# A helical minibinder against a Streptomyces NTF2 family protein

The target is a nuclear transport factor 2 (NTF2) family protein from Streptomyces, or possibly one domain of it. The site is a largely helical surface where hydrophobic side chains lie among polar and charged ones.

Target sequence: MKPLEVVAQLWERFAARDWTGVARLLAKDAVIDWPVSGERIVGRANFIAVNSDLAYSEERRVEVLRIVADGDLVVTEVEVPQEHVVYRAVSLWTVRDGEIVGAREYWTSPGQDPAPRWRAHFVEPLAAD

The starting binder is a 63-residue miniprotein: MRFRSRAEFEAFRERLRERFERLAERMLESADGDDTDFALEVIEEMRENMRRIIREAERRLRR

A model of the two together, with the target as the first chain:
């Protein structure tokens, strides 16, 4: 599979909670960095363990808004709507030989950067969920 | 990770084991026949990681 197809399949399998299928797309020793929380996940087994616990309810979906590939680098923008919040990520995936060997993911939620009142008159609510 | 007591450590260990078993069950339920051997391989990787986590947590309890 080409890098773009590998990462597209990752998100599809992730949304389906197909953890064995997710594991097949990852190198055993893949390293995923989460700079916002300051965490590094070492190994596909840890990546799956972490993400299966952070998995949304069976009713939630992963919406892939954008996917762009440049050689071995794939960038995705996703939204994970929850009942009262939308989680968002921009992720930079490195793919080699049909496997993800690493990633850098910026996961965010509304509580991490609340909108301050001083600029309220200059902005509008983000329109789409 | 540090624990204030052995009871706190044992609760952590039990919660970790329960989460591992739940995940392993999900993986085997979703695996088709061709994926079963691979699922078991990944589950063993997770078990090894869990053992490592528990050993390190116990060492830190003793200091």
């Amino acid at each position: 599979m080409k890098p773009l197809e590998v990462v597209a399949q990752l998100w599809e399998r992730f949304a389906a909670r197909d953890w064995t299928g997710v594991a097949r797309l990852l190198a055993k020793d893949a390293v995923i960095d989460w700079p916002v929380s300051g965490e590094r996940i070492v190994g596909r087994a840890n990546f799956i363990a972490v993400n299966s616990d952070l998995a949304y309810s069976e009713e939630r979906r992963v919406e892939v808004l954008r996917i762009v590939a440049d050689g071995d680098l794939v960038v995705t923008e996703v939204e994970v709507p929850q009942e009262h919040v939308v989680y968002r990520a921009v992720s930079l995936w490195t793919v080699r030989d049909g496997e993800i060997v690493g990633a850098r993911e910026y996961w965010t939620s509304p509580g991490q950067d609340p909108a301050p009142r001083w600029r309220a008159h200059f902005v509008e609510p983000l329109a789409a969920d | 990770m540090r624990f204030r007591s052995r009871a706190e450590f044992e609760a952590f260990r039990e919660r970790l084991r329960e989460r591992f078993e739940r995940l392993a069950e999900r993986m085997l339920e979703s695996a088709d026949g061709d994926d079963t051997d691979f699922a078991l391989e990944v589950i063993e990787e997770m078990r090894e990681n869990m053992r490592r986590i528990i050993r390190e947590a116990e060492r830190r309890l003793r200091r």

On the target, one helical stretch supplies Trp19, Thr20, Ala23 and Arg24, and another supplies Arg44, Ala45, Asn46, Ile48, Ala49, Ser52 and Asp53. Arg17, Asp18 and Lys28 lie in loops. The binder meets this surface with its helix 1 and helix 2.

Every structure and every verdict on binding here comes from computation, with nothing measured. Each mutant is built from and compared with the reference, the best design up to that point. Mutations always belong to the binder.

## The two helices and their charged contacts

Q: What does R19E/D35E, with one mutation in each helix, do to the starting design?

A: The modelled interaction gets weaker. The binder's Arg19 forms a salt bridge with the target's Asp53, whereas Glu19 sets a negative charge beside that aspartate. The binder's Asp35 rests against the target's Thr20 and pairs with its Arg24, but the longer Glu35 only grazes them. Either change could be responsible, and the second shows that keeping a charge does not guarantee keeping its salt bridge.

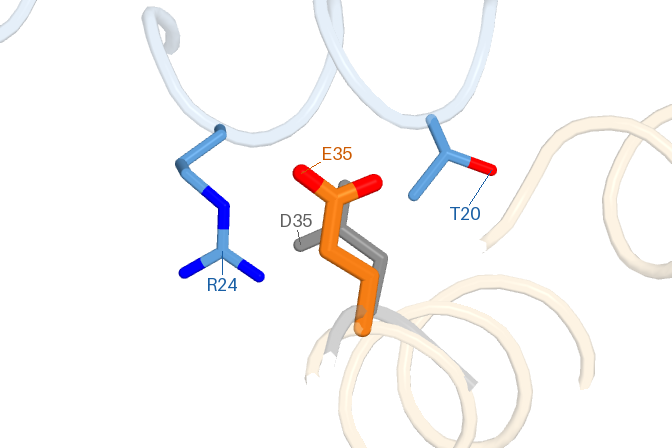
D35E is shown near the target's Thr20 and Arg24, with the old side chain in gray, the new one in orange and target residues in blue. In every panel, a dashed line is a polar contact in that particular model; a bond that most other predictions lack is treated as absent in the text.

Q: How does R19S/V42H fare?

A: It is a far poorer predicted binder. The calculation cannot place it reliably, so there are no new contacts to read. Serine cannot reproduce the binder's Arg19 salt bridge to the target's Asp53, and histidine puts a larger, polar ring where the binder's Val42 meets the target's Ala23. Both are plausible costs, and this mutant does not separate them.

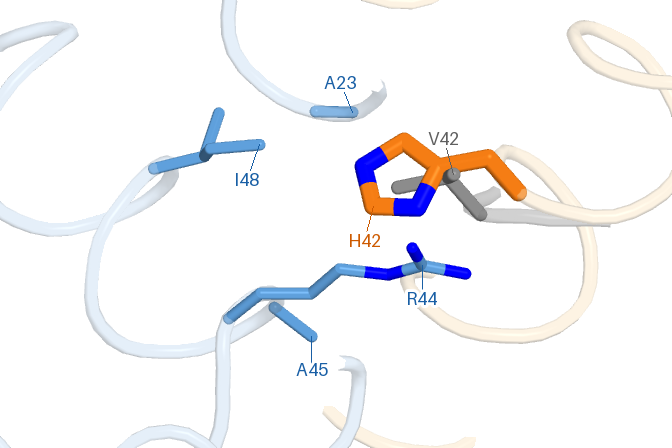
V42H is shown with the target's Ala23, Arg44, Ala45 and Ile48.

Q: What follows from D35L/A39Y, both in helix 2?

A: The calculation strongly disfavors the pair, and again the binding position is uncertain. Leucine removes the charge that pairs with the target's Arg24. Tyrosine brings a large ring to the spot where the binder's small Ala39 lies against the target's Thr20, so crowding may add to the damage.

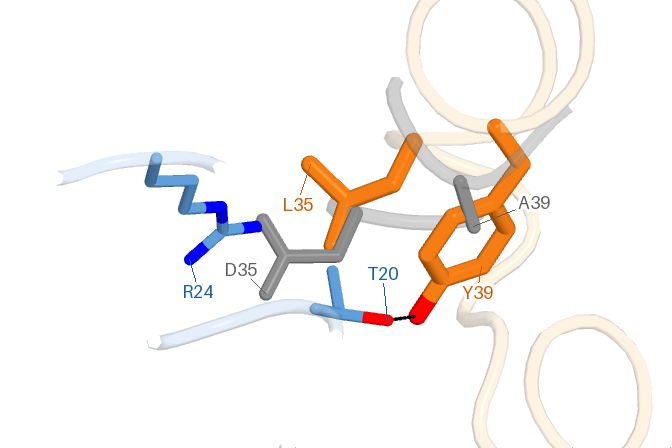
D35L and A39Y appear with the target's Thr20 and Arg24.

## Helix 2 near the target's Ala45 and Lys28

Q: Further along helix 2, what is the effect of M46A?

A: It is predicted to boost binding. The binder's Met46 lies against the target's Ala45, which the shorter Ala46 scarcely reaches. Meanwhile helix 1 changes its contacts: the binder's Arg22 and Arg26 form salt bridges with the target's Asp53, and Arg26 also meets the target's Ser52. The binder's Leu23 gives up the target's Trp19 and Ser52. Removing the long methionine may let the whole binder settle differently, so a mutation's effects need not be local. M46A is carried forward in the new reference.

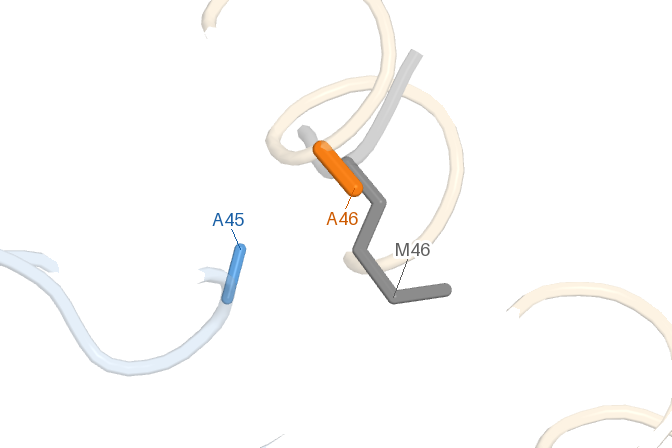
M46A is shown beside the target's Ala45.

Q: What about its neighbor, in E45D?

A: The modelled interface deteriorates. The binder's Glu45 lies along the target's Lys28 and makes a salt bridge with its Arg44. Aspartate, one carbon shorter, pairs with Lys28 instead, and the binder's Val42 loses the target's Ala23. Reach appears to matter here as well as charge, and aspartate is also generally less suited to a helix.

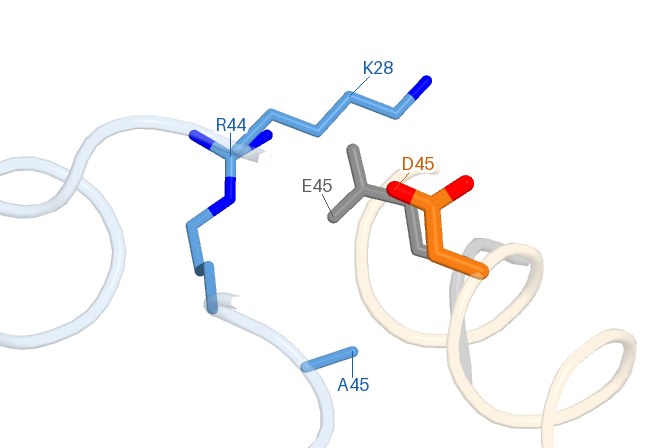
E45D is drawn with the target's Lys28, Arg44 and Ala45.

## Around the target's Thr20 and Arg44

Q: How does helix 2 respond to A39V?

A: The modelled interaction gets much weaker. In the reference, the binder's Ala39 only brushes the target's Thr20. Valine makes fuller contact there, but the binder's Val42 comes away from the target's Ala23. The branched side chain may prop the helix off the surface, gaining a local contact at the expense of the overall fit.

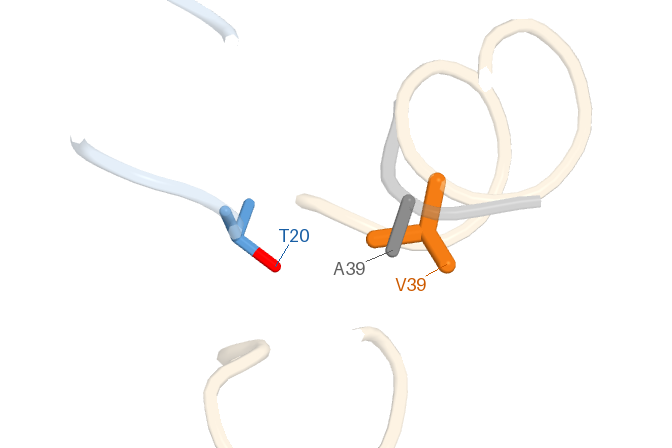
A39V is shown next to the target's Thr20.

Q: What happens with F38I/A39T?

A: This is a poorer predicted binder. The ring of the binder's Phe38 spans the target's Thr20, Ala23, Arg24 and Arg44. Ile38 keeps the others but misses Arg44, while the binder's Thr39, like alanine, hardly meets Thr20. Elsewhere the binder loses Val42's contact with the target's Ala23, Met27's backbone hydrogen bond to the target's Thr20, and Asn49's hydrogen bond to the target's Asn46. Both new residues branch close to the backbone and may disturb how the helix sits, though neither can be blamed alone.

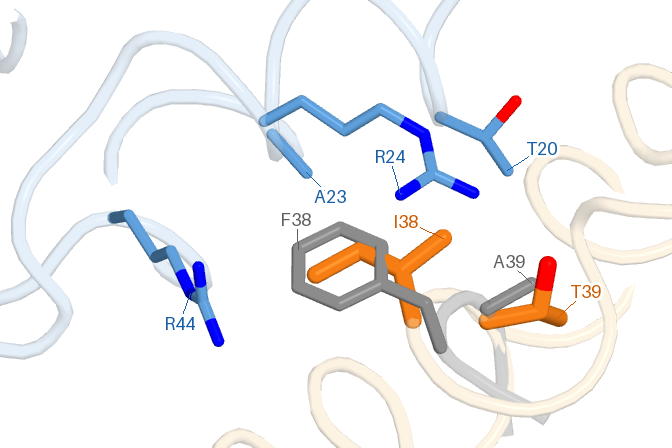
F38I and A39T are shown with the target's Thr20, Ala23, Arg24 and Arg44.

Q: Where does R26D/E41Y, which changes both helices, leave the design?

A: It is predicted to diminish binding sharply. The binder's Arg26 lies against the target's Ser52 and Tyr56 and pairs with its Asp53, whereas Asp26 merely skims the target's Trp19. The binder's Tyr41 loses the salt bridge that Glu41 makes with the target's Arg44, and only grazes that residue and Lys28.

The binder's Arg19 gains contact with Asp53, but its Ser30 loses a hydrogen bond to the backbone of Trp19, and its Val42 leaves the target's Ala45. A short acid may be ill suited to a spot between a tryptophan and another acid, although the tyrosine could share the blame.

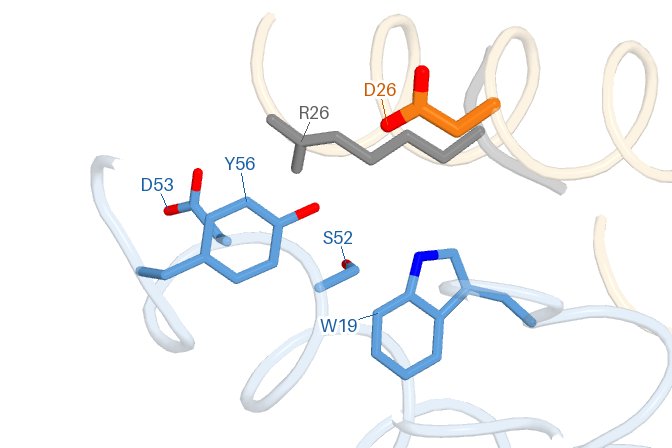
R26D appears with the target's Trp19, Ser52, Asp53 and Tyr56.

Q: What does the calculation make of A39L/E41Q?

A: The pair is heavily disfavored, and no trustworthy arrangement of the complex emerges. Leucine adds bulk facing the target's Thr20, and glutamine removes the charge that pairs with the target's Arg44. This mutant alone cannot tell us which matters more.

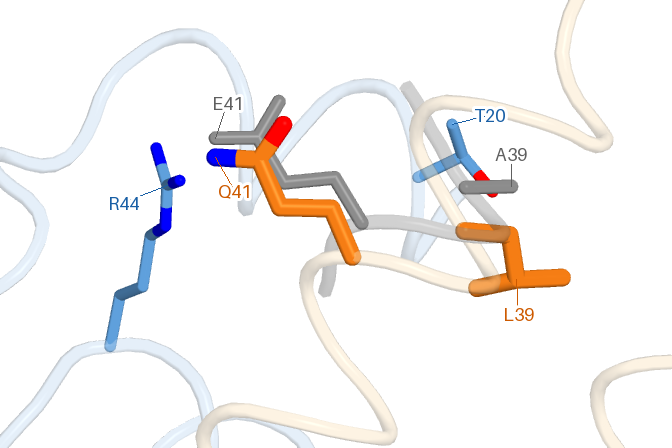
E41Q and A39L are drawn with the target's Thr20 and Arg44.

Q: And A39L by itself?

A: The modelled interface deteriorates severely, and the binder again cannot be placed with confidence. Leucine is therefore enough to cause a large predicted loss even with the binder's Glu41 intact. Since leucine suits helices well, a shortage of room by the target's Thr20 is the likelier explanation.

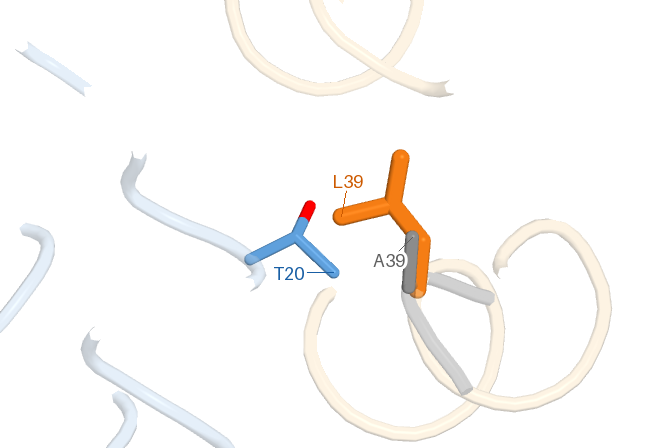
A39L is shown beside the target's Thr20.

Q: How does A39S compare with the reference?

A: It is a poorer predicted binder, though the drop is smaller than with valine or leucine. The binder's Ser39 makes a hydrogen bond to the target's Thr20 that alanine cannot, so the contacts do not explain the loss. Possibly that bond fails to repay the cost of taking a hydroxyl out of water, or serine steadies the helix less well.

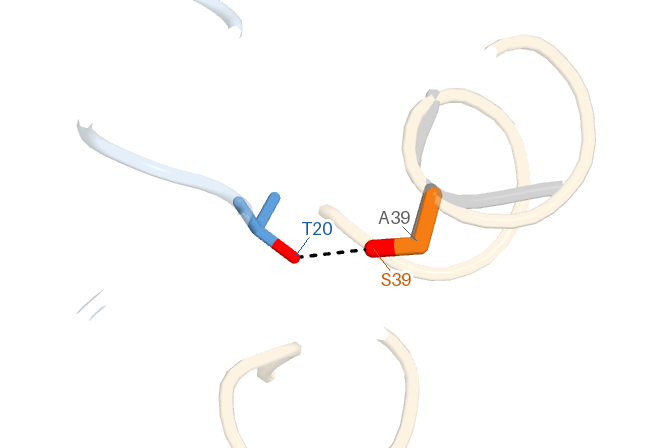
A39S is drawn with the target's Thr20.

Q: What comes of A31L/D35P, in the binder's connecting loop and early in helix 2?

A: The modelled interaction gets weaker. The binder's Ala31 and Asp35 both touch the target's Thr20, and Asp35 pairs with its Arg24. Neither replacement holds a consistent contact. The binder's Ser30 also loses the target's Asp18 and its hydrogen bonds to the backbone of the target's Trp19 and Thr20.

New contacts, from the binder's Met27 to the target's Ile48 and from the binder's Ala39 to Thr20, do not make up for this. Leucine's bulk or proline's rigidity may be reshaping the region around the loop.

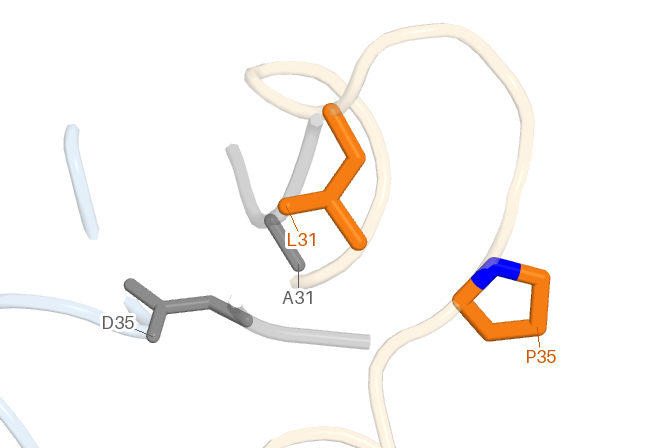
D35P and A31L are shown with the old binder overlaid on the new pose, and no target residue is near enough to be drawn.

Q: What does E41M do in helix 2?

A: Predicted binding is about the same. The binder's Glu41 salt bridge to the target's Arg44 disappears, and methionine makes only glancing contact there. This bridge seems dispensable, perhaps because the binder's Glu45 also pairs with Arg44. The reference keeps Glu41.

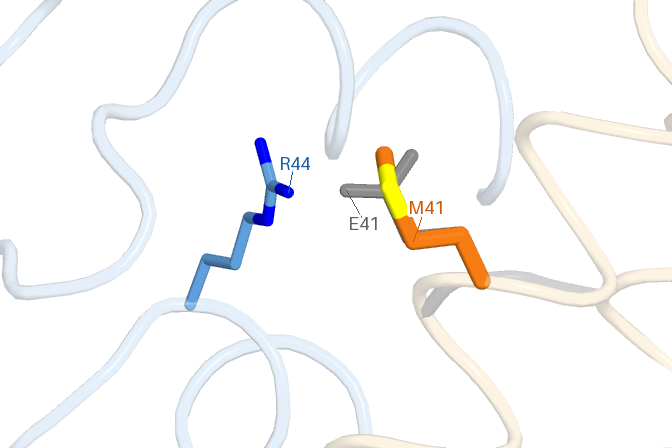
E41M is shown near the target's Arg44.

## Helix 1 along the target's Trp19 and Asp53

Q: Turning to helix 1, what is the result of R22L?

A: The calculation has no clear preference, and the reference stays as it is. The binder's Arg22 pairs with the target's Asp53, while Leu22 makes no lasting contact. The binder's Arg26 loses its bridge to Asp53 too. Exposed salt bridges compete with water and often contribute little, which may be the case here. It also cautions against crediting these bridges for the predicted gain from M46A.

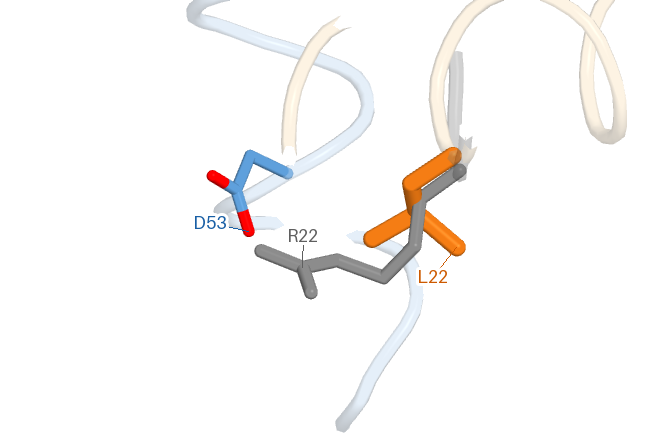
R22L appears with the target's Asp53.

Q: How does R26L/M27L turn out?

A: The modelled interface improves. At binder position 26, arginine's contacts with the target's Ser52, Asp53 and Tyr56 give way to a leucine resting on the target's Trp19. The binder's Leu27 keeps methionine's contacts with the target's Trp19 and Thr20, including the backbone hydrogen bond to Thr20, and also reaches the target's Ile48.

Covering these hydrophobic side chains plausibly pays more than an exposed salt bridge does, though neither leucine is tested alone. Both join M46A in the new reference.

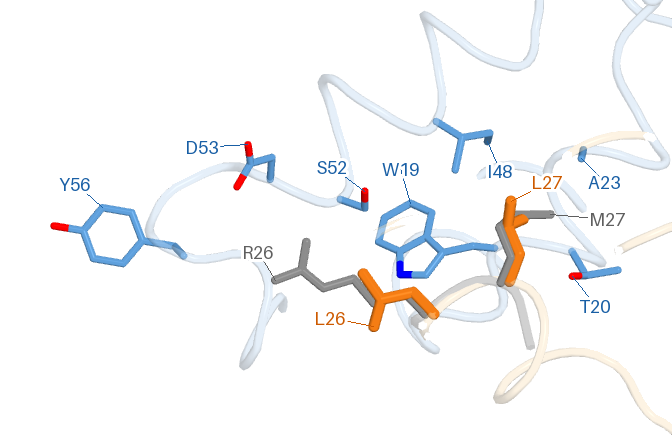
M27L and R26L are shown with the target's Trp19, Thr20, Ala23, Ile48, Ser52, Asp53 and Tyr56.

Q: At the end of helix 1, what does S30T do?

A: The modelled interaction is essentially as strong as before. The binder's Ser30 touches the target's Asp18 and makes hydrogen bonds to the target's Thr20 and to the backbone of Trp19 and Thr20. Threonine retains all of this except the bond to Trp19, so the shared hydroxyl probably does most of the work. The reference keeps serine.

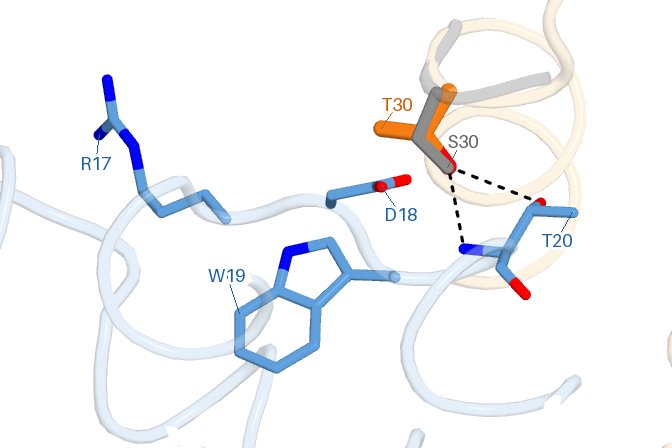
S30T is drawn with the target's Arg17, Asp18, Trp19 and Thr20.

Q: And the combination R22E/S30T?

A: Predicted binding again changes little, and neither mutation is kept. The binder's Thr30 behaves as before. Its Arg22 is only marginally in touch with the target's Asp53 in this reference, and Glu22 brings a like charge near that residue without evident cost. Position 22 seems peripheral enough to tolerate the reversal.

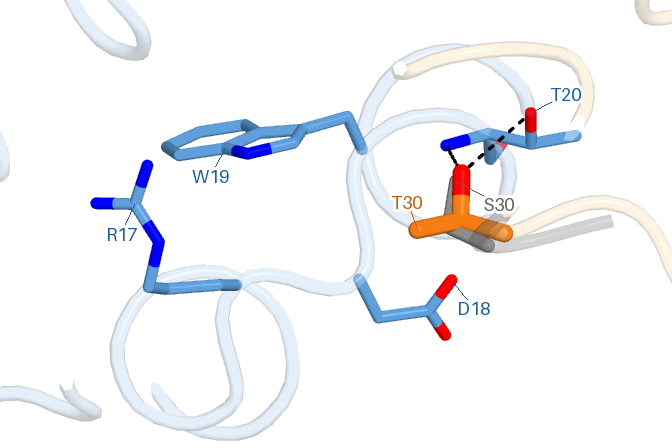
The S30T mutation of this pair is shown with the target's Arg17, Asp18, Trp19 and Thr20.

## The whole interface

The best design overall carries R26L/M27L/M46A. It is a better predicted binder than the starting design, and its interface is modelled with confidence.

Final sequence: MRFRSRAEFEAFRERLRERFERLAELLLESADGDDTDFALEVIEEARENMRRIIREAERRLRR

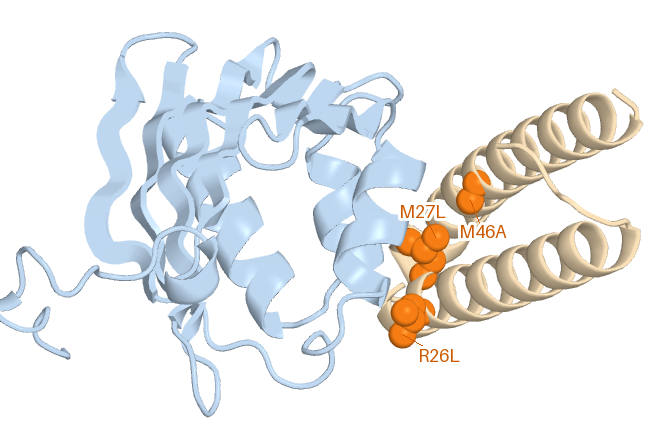
The final complex is shown with the target in pale blue, the binder in pale orange and the side chains that differ from the start as orange spheres.

The predictions favor hydrophobic side chains on helix 1, with the binder's Leu26 and Leu27 on the target's Trp19, and its Leu23 and Leu27 against the target's Ile48. A small hydroxyl residue at binder position 30 supplies hydrogen bonds around the target's Thr20, next to the binder's Ala31. On helix 2, the favored design keeps the broad ring of Phe38 over the target's Thr20, Ala23, Arg24 and Arg44, and a compact Val42 against the target's Ala23 and Ala45. Alanine is preferred at binder positions 39 and 46.

The favored design also retains the binder's Arg19, Asp35 and Glu45, paired respectively with the target's Asp53, Arg24 and Arg44, and its Asn49 bonded to the target's Asn46. Of these, only Glu45 is tested alone. Binder position 22 tolerates leucine or glutamate, and position 41 tolerates methionine.

The calculations argue most clearly against replacing the binder's Ala39, especially with valine or leucine, and also against shortening its Glu45. On evidence from paired mutations only, they discourage an acid at binder position 19 or 26, histidine at 42, and changes to Ala31, Asp35 or Phe38.